# Mutations in a minibinder against a MoaF-like domain-containing protein

The target was a MoaF-like domain-containing protein from an Acidobacteriota bacterium.

Target sequence: MNSVQEAQRMNPLSGKTIRWRFVDDPIGGSYEHSFNEDGSVTWRITEGQYKGATATEKSYAGVKVNDRTWAVSYLGAAGHTLTVVLNLDDGRAVGFASNDKSWYALSGTFEVFN

Starting binder sequence: QKPFSVLKEFIMDQFILSYAIQFEEQGLNYKERMKKLAELLSGLPDIKVIKLEEKDGKVYLYFEFNGKKFVAIMDEKGKLTIEKLDQ

All structures and outcomes below were computed, and none was tested by experiment.

## Round 1: Phe10→Arg and Asp46→Gln

Relative to the parent sequence, Phe10→Arg with Asp46→Gln made the predicted interaction much weaker. Phe10, in the binder's first helix, had rested against target His80, Ala97, Ser98, Asn99, Ser102 and Trp103, while the loop residue Asp46 had hydrogen-bonded to target Gln49 and Tyr50. The variant could not be placed reliably. Burying a charge in the ring's place may have been costly, but either mutation could have been responsible.

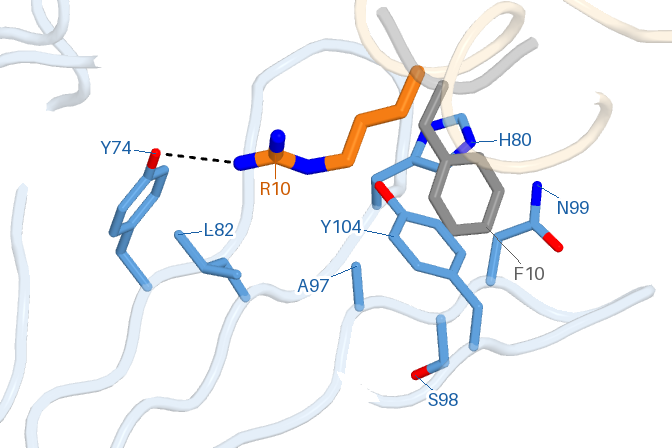
Phe10→Arg near target His80, Ala97, Ser98 and Asn99, with the old side chain gray, the new one orange and target residues blue. Dashes in these pictures mark polar contacts in a single prediction; the text goes by what most predictions agree on, which may be fewer bonds.

## Round 2: Phe4→Tyr

For the Phe4→Tyr variant, the computed affinity held steady. This ring, early in the first helix, kept its contact with target Pro26 and exchanged target Tyr104 for Asp24. The site apparently had room for a hydroxyl, but the mutation was not retained.

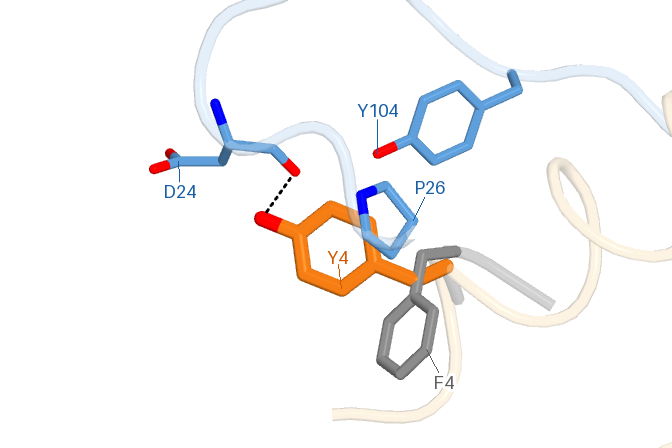
Phe4→Tyr beside target Asp24, Pro26 and Tyr104.

## Round 3: Gln14→Glu

Once Gln14→Glu was introduced, the modelled interaction persisted essentially unaltered. Midway along the helix, glutamate still lay against target Trp43 and added contacts with Ala78 and His80, while binder Ser18 also reached Trp43. Its negative charge sat near target Glu57, however, which may have offset the extra packing. Gln14 stayed.

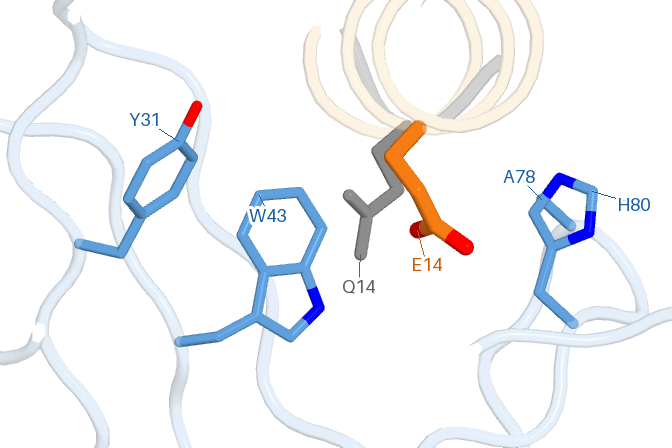
Gln14→Glu among target Tyr31, Trp43, Ala78 and His80.

## Round 4: Gln14→Tyr and Ser18→Asn

In comparison to the parent sequence, the binder carrying Gln14→Tyr and Ser18→Asn showed a loss of predicted affinity. Tyr14 hydrogen-bonded to target Trp43 and Glu57 and touched Ala78 and His80. Asn18 met Trp43 but gave up serine's contact with target Ala53 and its hydrogen bond to the Thr54 backbone. Binder Leu7 and Ile11 also lost contact with target Tyr104 and Ile27, respectively, suggesting that the bulkier pair shifted the helix. Both were discarded.

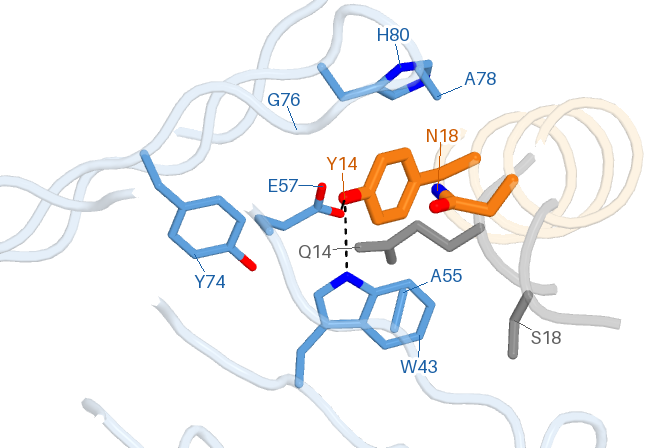
Gln14→Tyr and Ser18→Asn near target Trp43, Glu57, Ala78 and His80.

## Round 5: Phe10→Ile and Asp13→Ala

With Phe10→Ile and Asp13→Ala, the binder was predicted to bind about as strongly as the parent sequence. Isoleucine kept target His80, Ala97 and Ser98 but no longer reached Asn99, Ser102 or Trp103. Ala13 lost aspartate's contact with target His80, to which binder Gln14 now hydrogen-bonded. A smaller hydrophobic residue thus seemed adequate at position 10, at least in this pairing. Neither mutation was kept.

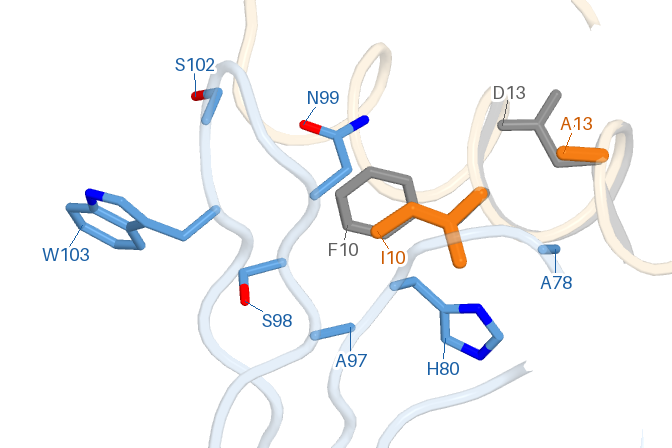
Phe10→Ile and Asp13→Ala facing target Ala78, His80, Ala97 and Ser98.

## Round 6: Gln22→Met

For this binder, Gln22→Met greatly hindered predicted binding and was rejected. Gln22, farther along the helix, had hydrogen-bonded to the backbone of target Gly52, and the variant had no dependable binding pose. Methionine lacks a side-chain hydrogen-bond donor, so the loss of this polar tether may have contributed.

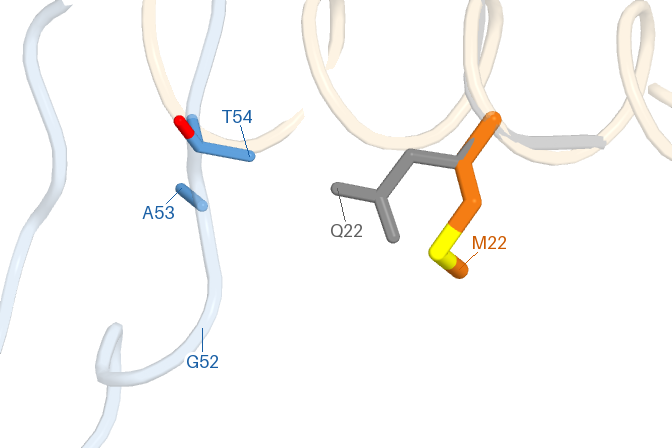
Gln22→Met near target Gly52, Ala53 and Thr54, with the variant laid onto the earlier design's pose.

## Round 7: Leu7→Phe and Asp46→Asn

Relative to the parent sequence, Leu7→Phe with Asp46→Asn made the modelled interaction weaker and left the pose uncertain. Leu7 had nestled against target Pro26, Tyr104 and Leu106, where a rigid ring might fit poorly. Alternatively, neutralizing Asp46 might have weakened its hydrogen bonds to target Gln49 and Tyr50. Neither mutation was tested alone, and both were dropped.

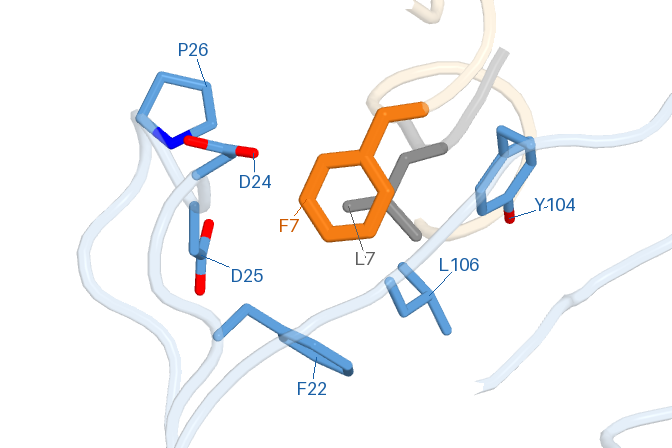
Leu7→Phe near target Pro26, Tyr104 and Leu106.

## Round 8: Phe4→Tyr and Ile50→Val

For the variant with Phe4→Tyr and Ile50→Val, the predicted affinity held steady. Binder position 50, in the first strand, made no consistent target contact with either side chain. Tyr4 made none this time either, suggesting that the original ring's contacts with target Pro26 and Tyr104 contributed little. The parent sequence stood.

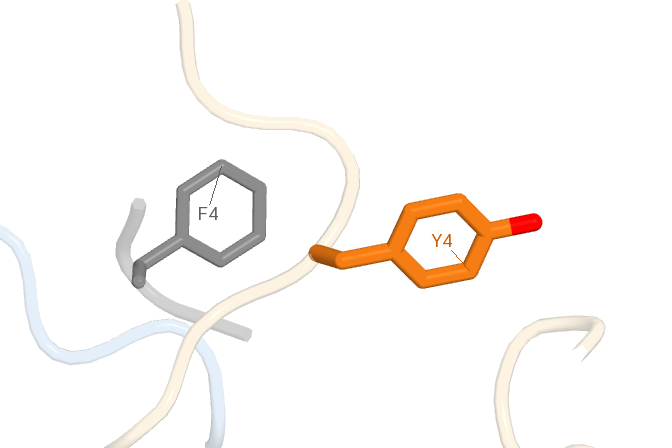
Phe4→Tyr with the old binder laid onto the new pose, where no target residue is close enough to be drawn.

## Round 9: Ile11→Phe

Once Ile11→Phe was introduced, the computed interaction weakened sharply. Ile11 had fitted against a hydrophobic cluster formed by target Ile27, Tyr31 and Tyr50, and no convincing complex emerged without it. Since phenylalanine is also hydrophobic, size or shape was the likely obstacle. Isoleucine remained.

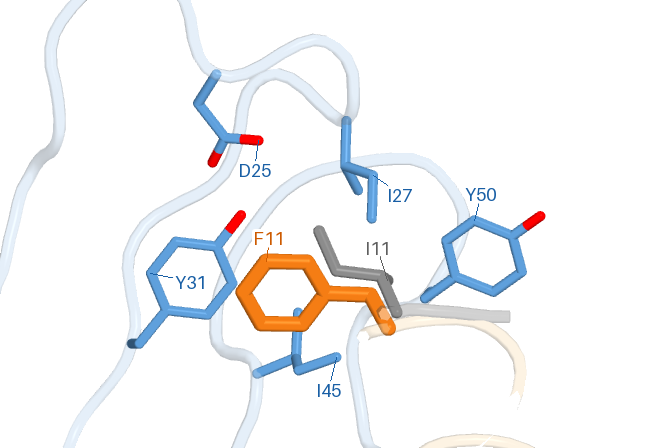
Ile11→Phe beside target Ile27, Tyr31, Ile45 and Tyr50.

## Round 10: Lys8→Arg and Phe15→Leu

In comparison to the parent sequence, the binder carrying Lys8→Arg and Phe15→Leu showed a large loss of predicted affinity and no reliable pose. Lys8 had only grazed target Ile27, whereas Phe15 had leaned on target Tyr50. Losing that aromatic pairing seemed the likelier cause, although the two mutations were never separated. Neither was adopted.

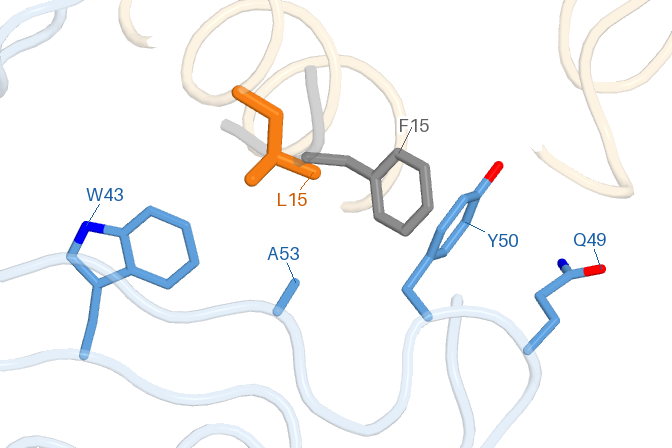
Phe15→Leu near target Trp43, Gln49, Tyr50 and Ala53.

## Round 11: Gln22→Lys

With Gln22→Lys, the binder was predicted to bind more weakly than the parent sequence, so glutamine stayed. Lysine can donate hydrogen bonds, but with the pose unresolved there was no sign that it replaced glutamine's bond to the target Gly52 backbone. A donor alone was apparently insufficient in this setting.

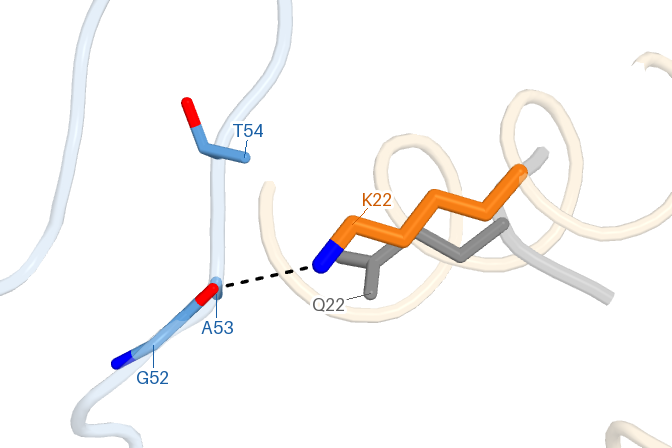
Gln22→Lys beside target Gly52, Ala53 and Thr54.

## Round 12: Leu17→Lys

For this binder, Leu17→Lys helped predicted binding, and the variant became the parent sequence. Leucine had lain against target Ala77 and Ala78; lysine instead formed a salt bridge with Asp100 in another target loop, a plausible source of the gain. Nearby contacts rearranged as well. Binder Ile21 took over target Ala77, and binder Phe15 reached Ala53. Binder Ser18 left target Ala53 and the Thr54 backbone for Trp43.

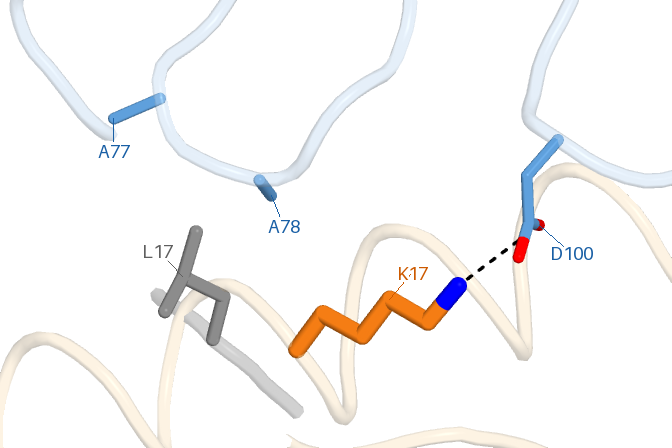
Leu17→Lys near target Ala77, Ala78 and Asp100.

## Round 13: Leu7→Ile and Ser18→Thr

Relative to the parent sequence, Leu7→Ile with Ser18→Thr made the predicted interaction stronger, and both were carried forward. Leu7 had by then touched only target Tyr104, while isoleucine reached Pro26 too. Thr18 stayed against target Trp43, offering an extra methyl group. Binder Lys2 gained contact with target Tyr104, although binder Ile11 and Gln14 lost theirs with Tyr31. The β-branched side chains may have packed more snugly, but their individual contributions were unknown.

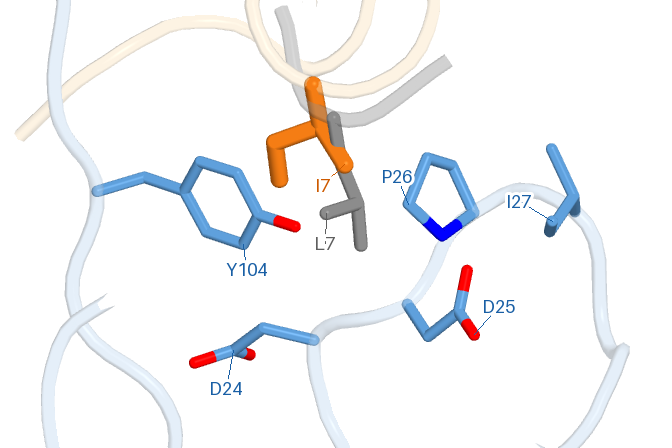
Leu7→Ile beside target Pro26, Ile27 and Tyr104.

## Round 14: Gln22→Lys

For the Gln22→Lys variant, the computed affinity improved, and it became the parent sequence. Gln22 had by now switched from the backbone of target Gly52 to that of Thr54, and lysine preserved this hydrogen bond. Binder Gln14 also regained a hydrogen bond to target Tyr31. The same mutation had been unfavorable in round 11, so the intervening mutations had presumably positioned the helix to suit lysine.

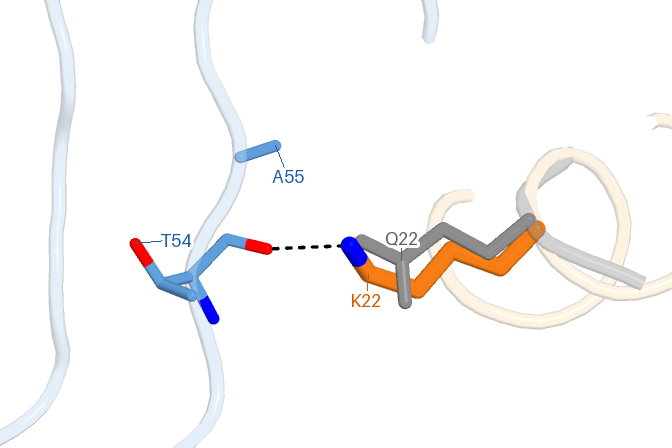
Gln22→Lys next to target Thr54 and Ala55.

## Round 15: Tyr19→Trp

Once Tyr19→Trp was introduced, the modelled interaction weakened. Tyr19, on the same helix, had only brushed target Gly52 and Ala53, and the larger indole found no lasting contact. Binder Asp13 and Gln14 gained hydrogen bonds to target Asn99 and His80, respectively, so the contacts did not readily explain the decline. Tyrosine was retained.

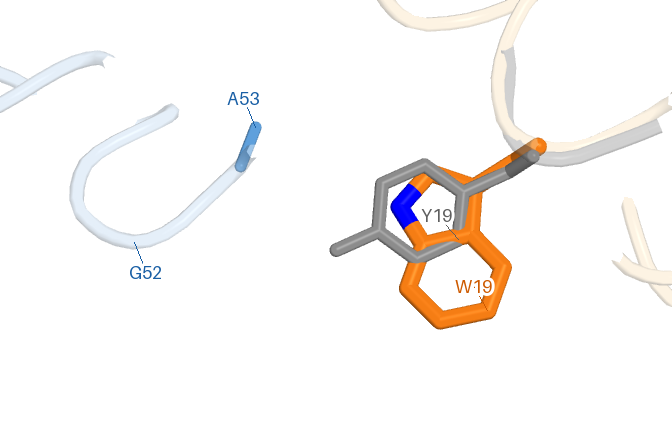
Tyr19→Trp near target Gly52 and Ala53.

## Round 16: Leu44→Asp and Pro45→Lys

In comparison to the parent sequence, the binder carrying Leu44→Asp and Pro45→Lys showed a loss of predicted affinity. In this binder loop, Leu44 had covered target Tyr50 and Pro45 had rested on Gln49. Asp44 hydrogen-bonded to Gln49 instead, Lys45 hardly met it, and the backbone of binder Asp46 lost its bond to it. Reduced hydrophobic contact, a looser loop, or both may have outweighed the new bond. The original loop was kept.

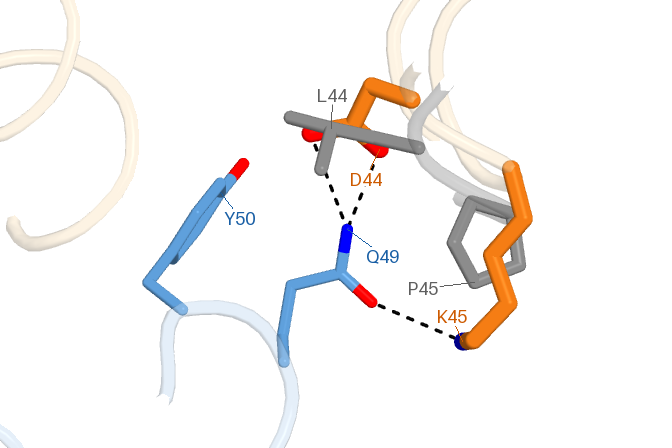
Leu44→Asp and Pro45→Lys beside target Gln49 and Tyr50.

## Round 17: Phe10→Tyr and Asp13→Ser

With Phe10→Tyr and Asp13→Ser, the binder was predicted to bind more weakly than the parent sequence. Tyr10 kept the ring's contacts and added hydrogen bonds to the backbones of target Thr81 and Ser98. Ser13 removed a negative charge near target Asp100, while scarcely touching His80 and Asn99. Both looked favorable, so the contacts left the outcome unexplained; stripping water from the new hydroxyl was one possible cost. Neither was carried forward.

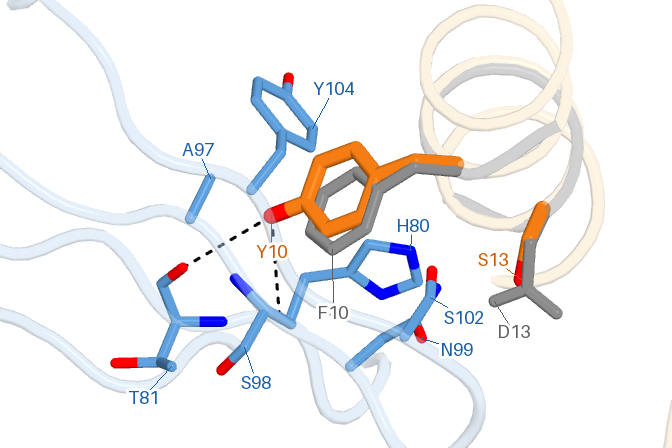
Phe10→Tyr and Asp13→Ser near target His80, Thr81, Ser98 and Asn99.

## Round 18: Gln14→Met

For this binder, Gln14→Met was neutral for predicted binding and was not adopted. Methionine preserved the packing against target Trp43 and His80 but lost the hydrogen bond to Tyr31. That bond therefore seemed dispensable, or was offset by a more hydrophobic contact.

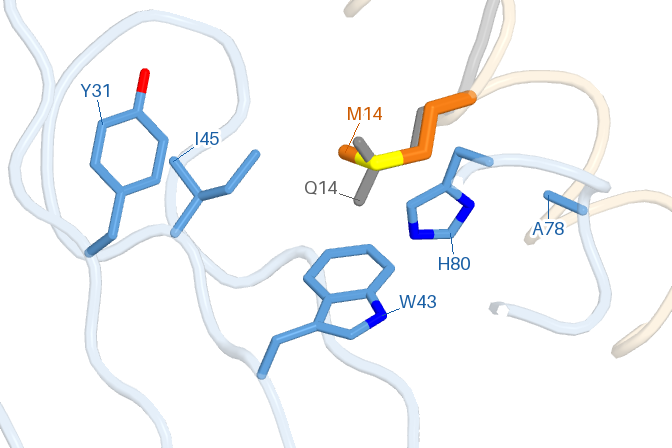
Gln14→Met among target Tyr31, Trp43 and His80.

## The design with Leu7→Ile, Leu17→Lys, Ser18→Thr and Gln22→Lys

The best design came from round 14. It was predicted to bind far better than the starting binder, with a confidently modelled interface.

Final binder sequence: QKPFSVIKEFIMDQFIKTYAIKFEEQGLNYKERMKKLAELLSGLPDIKVIKLEEKDGKVYLYFEFNGKKFVAIMDEKGKLTIEKLDQ

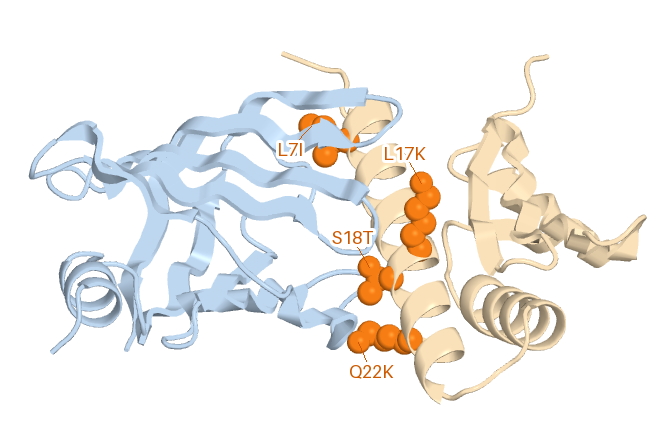
The whole final complex, with the target pale blue, the binder pale orange and side chains that differ from the start as orange spheres.

## What the predictions favored

The binder's first helix carried most of the interface, and the predictions favored closely fitting hydrophobic side chains along it: Ile7 against target Pro26 and Tyr104, Phe10 against His80 and Ala97, Ile11 against Ile27 and Tyr50, and Phe15 against Tyr50 and Ala53. Isoleucine also appeared acceptable at position 10. Position 14 tolerated glutamine, glutamate or methionine against target Trp43, and Thr18, introduced together with Ile7, lay against the same ring.

Among polar contacts, the predictions favored Lys17 opposite target Asp100 and a donor at position 22 for the target backbone, with lysine preferred there only after the other mutations were in place. They also supported leaving the binder's Leu44–Pro45–Asp46 loop intact against target Gln49 and Tyr50.

The clearest things to avoid were larger rings at binder positions 11 and 19 and methionine at 22. Arginine or tyrosine at 10, phenylalanine at 7, tyrosine at 14 and leucine at 15 were also suspect, though each was tested only in a pair. Added hydrogen bonds alone did not ensure stronger predicted binding.